Fitting a Nanobody to a PIN Domain Nuclease

A surface that mixes oily side chains with carboxylates poses a double problem: a binder must cover the first without stranding the second away from water. The PIN domain nuclease of a Gammaproteobacteria bacterium presents such a site, largely helical, where F14, L15 and M68 lie among D17, D24, D32 and D71. No measurement enters this account; every structure and every effect is predicted.

Target sequence: MKTVVIDTNALISFLTDRNPEQQDKIASLLQDAAELRITVLIHHHVLSEFVYVLDSIYEIPKTSINAMISDLAEMPGIEFISSLDVATLLSLWPESVADYGDAMIVSASLAVKGSVIATFDKNLRKSLSRLNLNTFKMS

Starting nanobody: QVQLVESGGGLVQAEGSLRLSCLVSGDVFVLIIMGWYRQAPGKQREFVARILLESFTKYADSVRGRFTISKDNSKKTLYLQMGSLQPEDTAVYYCRLAVREPYWGQGTQVTVSS

In silico complex, binder last:
């Protein structure tokens, strides 16, 4: 069974209508999790960025954001994680992974054997390739 | 294998109401993202409404305030409550389950007479 870590942009694309194609791909991933074919990990930092972006950028009411996260928390196959390996994080950021949030996600994935990252971000995918890390095939 | 079957269409006079249902069969426990689309004769299929997870709805501008999407996970059924119907709402209505490839129902005809 695959373990997949999603980044903030994937979560935003799922819970907004900004990109219907990306939304459908994440919905398929989450359907696989609900059927217990995969496990999806959501790092606490991803939630923090998600809340900030939806609240401050999209101006979505906090009660609606709470309901979104609550619905996710009830889904089979979704797990929230809070791992922090400062040494690994700082060894990645900023030299190997320029974005701090992305470096947090990579660090979290490295702490889970066999996990892969699902992302639409081309820069993150390039960073993963340079690090010889696999990405989850979304399609 | 997943199958979607729409029902509840028919002929209704303007300002009338209809409730469409979409029954989901197969190995699906959670209805993650589902929606309604419609296709009028000679037009492309267009978005009507979708529900994401349990509570997050979106509507096309043309139906906002008149249509309500909902679902019942225990019955594996998606609903579309259509009120204040107008002749422009005449179309075949399709249920869609959002996965890697789309699952569509066969459609149910809604005809609104003036």
């Amino acid at each position: 069974m695959k373990t997949v870590v999603i980044d903030t942009n994937a979560l935003i694309s799922f819970l907004t209508d900004r990109n219907p194609e990306q939304q459908d791909k994440i919905a398929s991933l989450l359907q696989d999790a609900a059927e217990l074919r995969i496990t999806v990990l959501i790092h606490h930092h991803v939630l923090s960025e998600f809340v900030y972006v939806l609240d401050s950028i999209y101006e979505i009411p906090k009660t609606s954001i709470n309901a979104m996260i609550s619905d996710l928390a009830e889904m089979p196959g979704i797990e929230f994680i809070s791992s922090l390996d400062v040494a690994t994080l700082l060894s990645l950021w900023p030299e190997s992974v320029a974005d701090y949030g992305d470096a947090m996600i990579v660090s979290a994935s490295l702490a889970v054997k066999g996990s892969v990252i699902a992302t639409f971000d081309k820069n993150l995918r390039k960073s993963l390739s340079r690090l010889n890390l696999n990405t989850f095939k979304m399609s | 294998q997943v199958q979607l079957v729409e029902s509840g269409g028919g002929l209704v006079q303007a300002e009338g109401s209809l409730r469409l249902s979409c029954l989901v069969s197969g190995d699906v426990f959670v209805l993650i993202i589902m929606g309604w689309y419609r296709q009028a004769p000679g037009k492309q299929r267009e978005f009507v409404a979708r529900i994401l997870l349990e509570s997050f709805t979106k509507y096309a501008d043309s139906v906002r305030g008149r249509f309500t999407i909902s679902k019942d996970n225990s019955k594996k059924t998606l609903y579309l409550q259509m009120g204040s119907l107008q002749p422009e709402d005449t179309a075949v209505y399709y249920c869609r389950l959002a996965v890697r490839e789309p699952y569509w129902g066969q459609g149910t005809q809604v005809t609104v007479s003036s």

Numbering runs sequentially along each chain, not by an antibody scheme. Every replacement is in the binder, and each mutant is compared with the incumbent, the best design so far.

The first mutant is F29L, in CDR1, where the phenylalanine has no steady contact with the target. With F29L, the binder is predicted to hold the target about as firmly. The leucine rests against target E35, which also pairs with binder R100, but these contacts bring no evident gain. The starting design remains the incumbent.

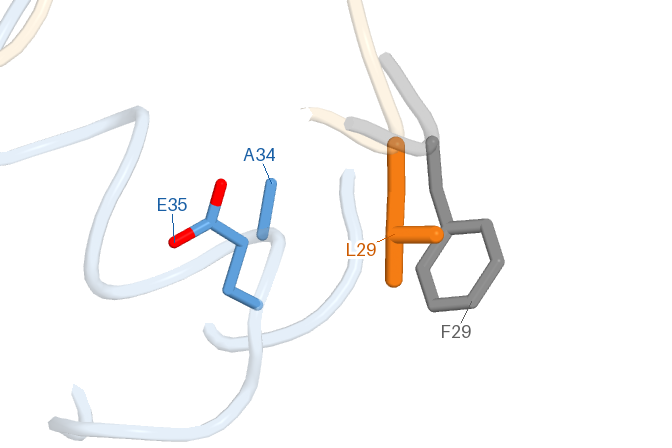
F29L beside target A34 and E35, with the old side chain gray, the new one orange and target residues blue. Only one of the repeated predictions is pictured each time, with dashes for its possible hydrogen bonds; the text goes by what most predictions agree on, which may be fewer bonds.

L53M/R96Y alters a CDR2 leucine lying against target F14 and D71, and a CDR3 arginine that forms a salt bridge with target D24. If the pair is introduced, binding is expected to weaken. The mutant cannot be placed reliably and is dropped. Tyrosine cannot supply the arginine's charge, though the more flexible methionine may share the blame.

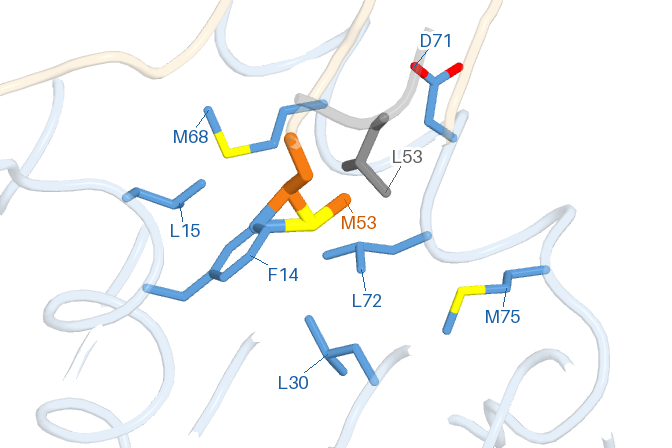
L53M near target F14, D71 and L72.

R50K exchanges one cation for another in CDR2, where the arginine pairs with target D17. This binder is a far stronger predicted hit and becomes the incumbent. Lysine keeps the salt bridge and adds a hydrogen bond to target Q23. Elsewhere, binder S55 gains a backbone hydrogen bond to target D71, binder K58 bonds to the backbone of target L15, and binder R100 pairs with target E35, while binder F56 leaves target A67. The compact ammonium group plausibly fits between D17 and Q23 better than a broad guanidinium, letting the loop settle.

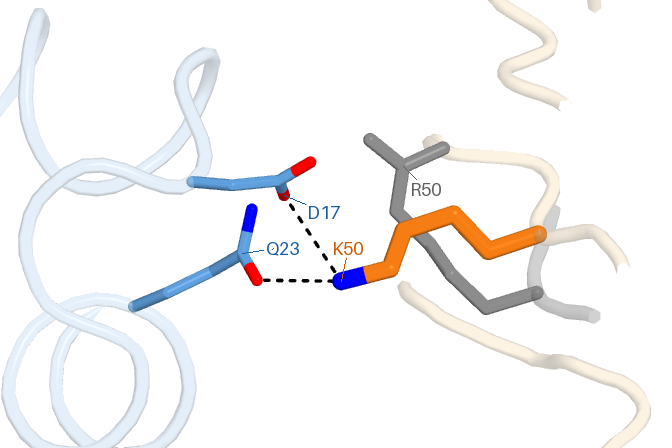
R50K with target D17 and Q23.

F56Y adds a hydroxyl to a CDR2 ring that leans on target M68. With it, the modelled grip is about as firm as before. Tyrosine makes the same contact, suggesting that the ring does the work and the hydroxyl is merely tolerated. The incumbent stays.

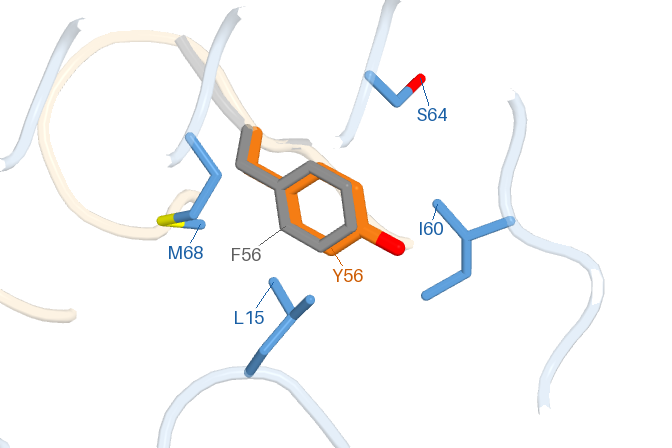
F56Y near target L15 and M68.

V30A/L53W shrinks one side chain and enlarges another. Binder V30 touches target A34 and bonds through the backbone to target Q31, while binder L53 meets target F14, D71 and L72. If both are introduced, binding is predicted to weaken greatly. No dependable arrangement emerges, and the pair is discarded. The indole may crowd the leucine's niche, or alanine may cover too little.

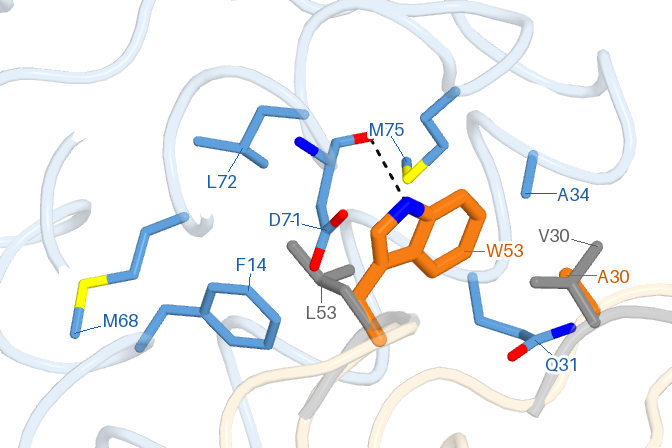
V30A/L53W with target Q31, A34, F14, D71 and L72.

R100L removes a CDR3 charge that pairs with target D32 and E35 but also sits near the like charge of target R37; the residue has a backbone hydrogen bond to target S28 as well. The mutant is a weaker predicted hit and is not kept. Leucine only grazes target D24, K25 and S28, and binder V99 loses its contact with target Q31. The salt bridges seem to be worth more than the repulsion costs.

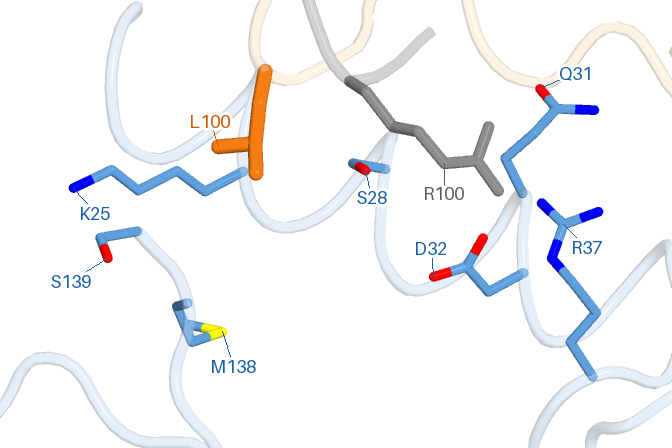
R100L among target S28, D32 and R37.

S55N/R96H changes the CDR2 serine that hydrogen-bonds to target D71, along with the arginine paired with target D24. With these replacements, the binder is computed to hold far less firmly. Its position becomes uncertain, and the incumbent stands. Asparagine has a different reach from serine and histidine is mostly uncharged, so either aspartate could be left poorly partnered.

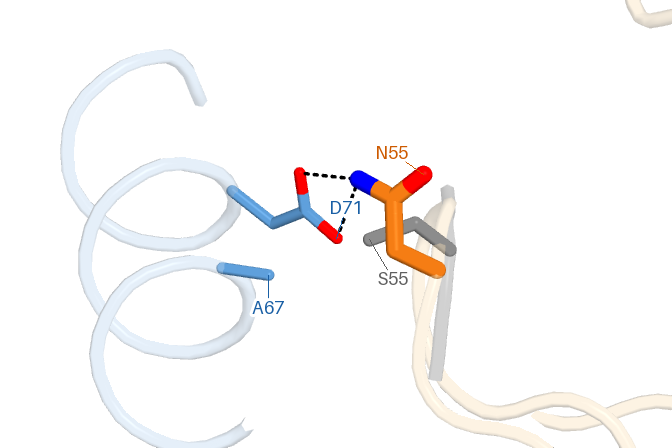
S55N beside target A67 and D71.

S55Y changes that serine alone, with its side-chain and backbone hydrogen bonds to target D71. If tyrosine is introduced, predicted binding falls sharply. The mutant finds no trustworthy placement and is rejected. Tyrosine also has a hydroxyl but carries it much farther out, which suggests that D71 needs a donor close to the binder's backbone.

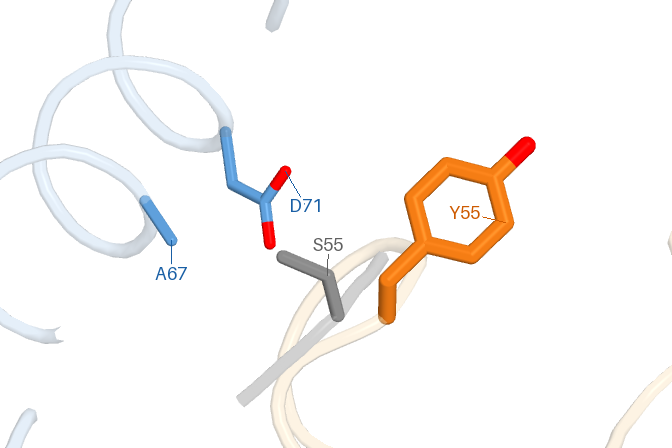
S55Y beside target A67 and D71.

F29L/V99F revisits binder F29, now just brushing target E35, and enlarges the CDR3 valine that lies on target Q31. This binder is a stronger predicted hit, and both replacements are carried forward. Leucine settles on E35 and the new ring on Q31, although binder R100 loses its backbone bond to target S28. A broader face over the glutamine may help. F29L alone made little difference earlier, which points toward V99F, but that comparison predates R50K and does not settle the credit.

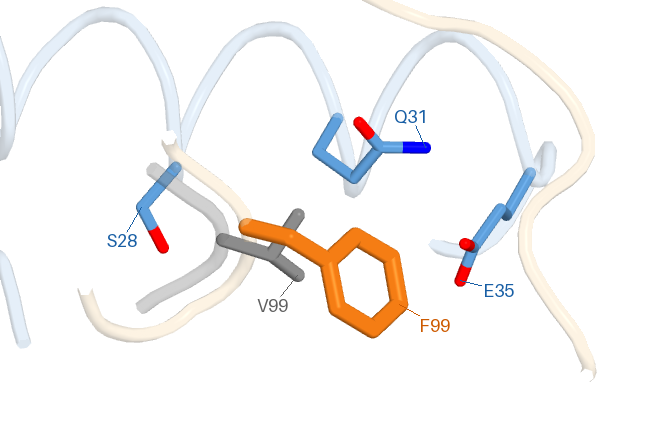
V99F with target S28, Q31 and E35.

L52S/R96S puts serine in place of a CDR2 leucine touching target F14 and L15 and of the arginine paired with target D24. With both, the predicted hold is far looser. The complex is no longer well defined, and the pair is abandoned. It gives up a hydrophobic contact and a salt bridge together, and either loss could matter.

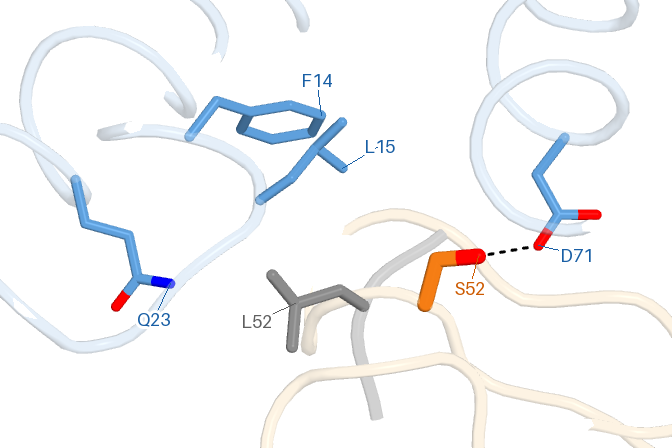
L52S near target F14 and L15.

I32D/S55G alters a CDR1 isoleucine nestled among target F14, A27, L30 and Q31, and the serine bonded to target D71. If these are introduced, binding is expected to weaken greatly. No reliable structure results, so neither is kept. Burying a carboxylate among mostly nonpolar neighbours should be costly, and glycine, like the other replacements at 55, lacks serine's close-held hydroxyl.

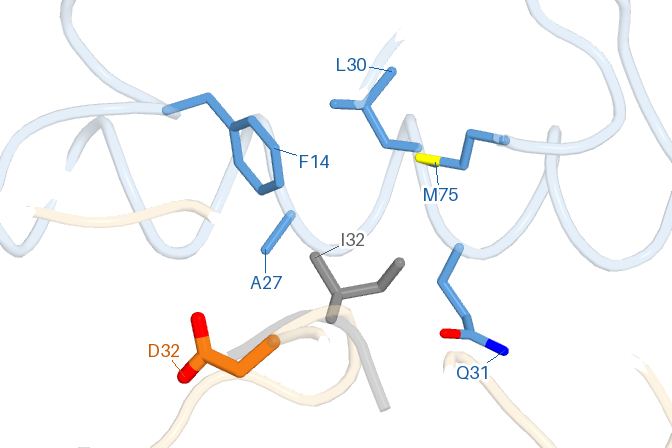
I32D among target F14, A27, L30 and Q31.

F99P replaces the CDR3 ring resting on target Q31. The mutant is a weaker predicted hit, and phenylalanine stays. Proline touches target A27 and S28 as well as Q31, so the contacts alone do not explain the decline. Its constrained backbone or smaller surface may suit the loop less well.

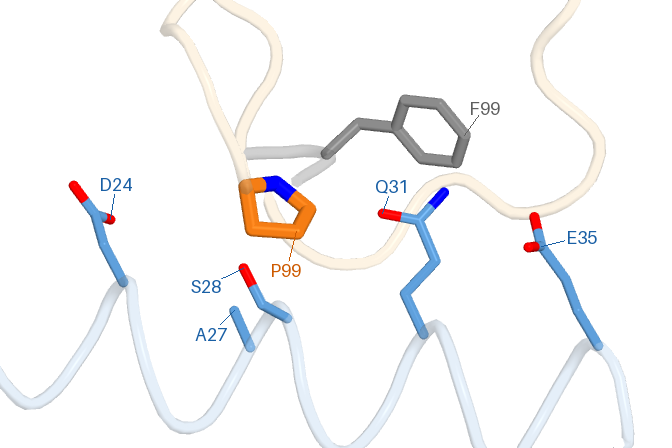
F99P with target A27, S28 and Q31.

L53Y/F56G changes the leucine against target F14, D71 and L72 and the phenylalanine against target M68. With this pair, the binder is predicted to hold far less firmly. Its placement is doubtful, and it is set aside. Tyrosine may be awkward where leucine fits, while glycine leaves nothing to cover the methionine.

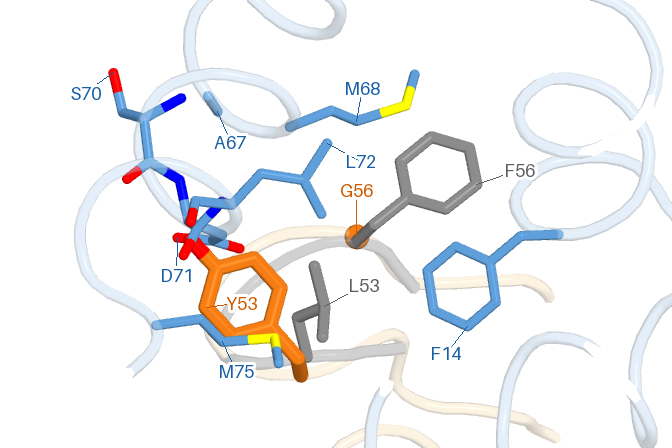
L53Y/F56G laid onto the earlier design's pose, near target F14, M68, D71 and L72.

I33L/E101G alters a CDR1 isoleucine touching target F14, Q23 and A27, and a CDR3 glutamate with no steady target contact. If both are introduced, binding is predicted to improve, and this mutant becomes the incumbent. Leucine keeps Q23 and A27 but leaves F14, and glycine makes no lasting contact. Backbone hydrogen bonds appear from binder L29 and V30 to target E35 and from binder I32 to target Q31, while binder I32 releases target A27 and binder L52 releases target L15. Moving the side-chain branch may let CDR1 lie closer, or removing a negative charge may help near an acidic surface; the two effects are not separated.

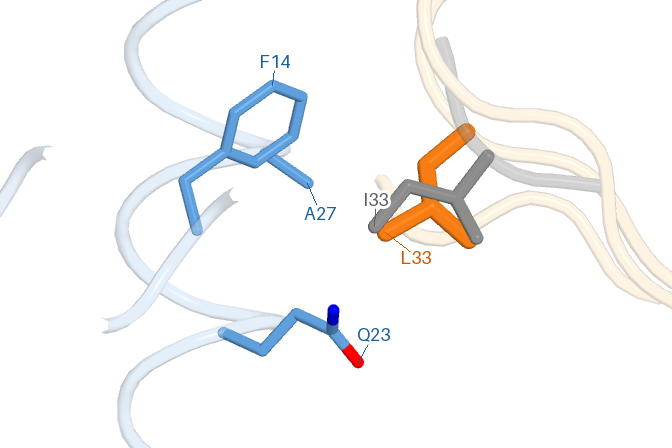
I33L with target F14, Q23 and A27.

I32V/F99L trims two hydrophobic residues. Binder I32 now touches target F14, L30, Q31, A34 and M75, and binder F99 covers target S28, Q31 and D32. The mutant is a weaker predicted hit and is not adopted. Valine keeps the backbone bond to Q31 but no longer reaches A34 or M75, and leucine misses D32. Binder V30 loses its bond to target E35, although binder E54 comes to rest on target D71. The smaller side chains probably fill the interface less completely.

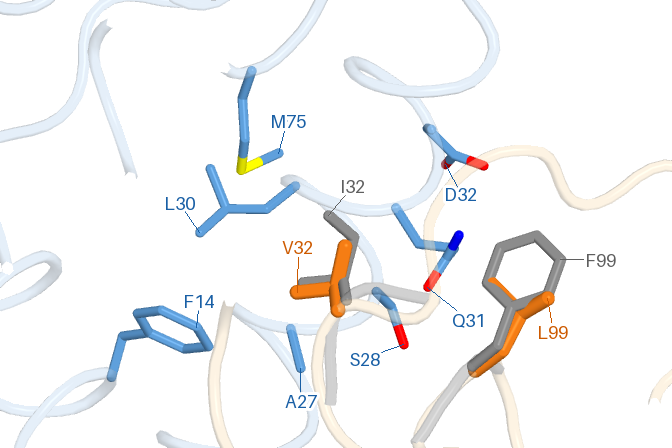
I32V/F99L among target F14, S28, L30, Q31, D32 and M75.

The best design overall carries F29L/I33L/R50K/V99F/E101G. Its interface is modelled with confidence, and it is predicted to bind far better than the starting nanobody.

Final nanobody: QVQLVESGGGLVQAEGSLRLSCLVSGDVLVLILMGWYRQAPGKQREFVAKILLESFTKYADSVRGRFTISKDNSKKTLYLQMGSLQPEDTAVYYCRLAFRGPYWGQGTQVTVSS

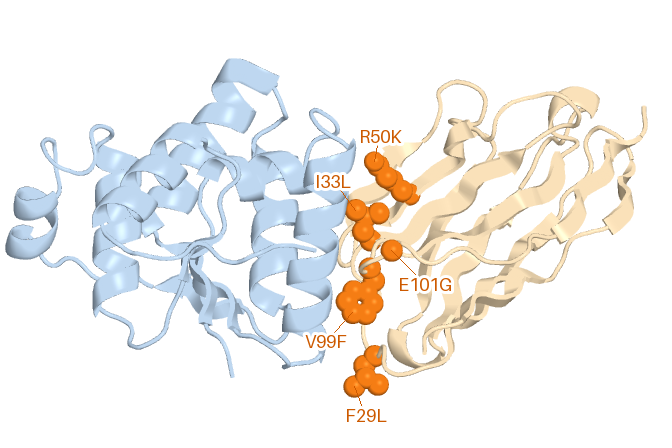
The final complex, with the target pale blue, the binder pale orange and side chains that differ from the start as orange spheres.

For this target, the predictions favor a well-filled nonpolar patch with closely matched polar partners around it. Binder I32, L52 and L53 cover target F14, an aromatic ring at binder 56 meets target M68, and phenylalanine at binder 99 lies over target Q31. CDR1, with leucines at 29 and 33, holds target Q31 and E35 through backbone hydrogen bonds. The target's aspartates are best answered by binder K50 and K58 at D17, R96 at D24, R100 at D32, and S55 at D71.

Of these preferences, lysine at 50, serine at 55, arginine at 100 and phenylalanine over proline at 99 rest on single replacements. The predictions also argue against charge or lost volume at binder 32, larger rings at 53, stripped-down side chains at 52 or 56, and loss of the cation at 96, though those warnings come only from paired replacements.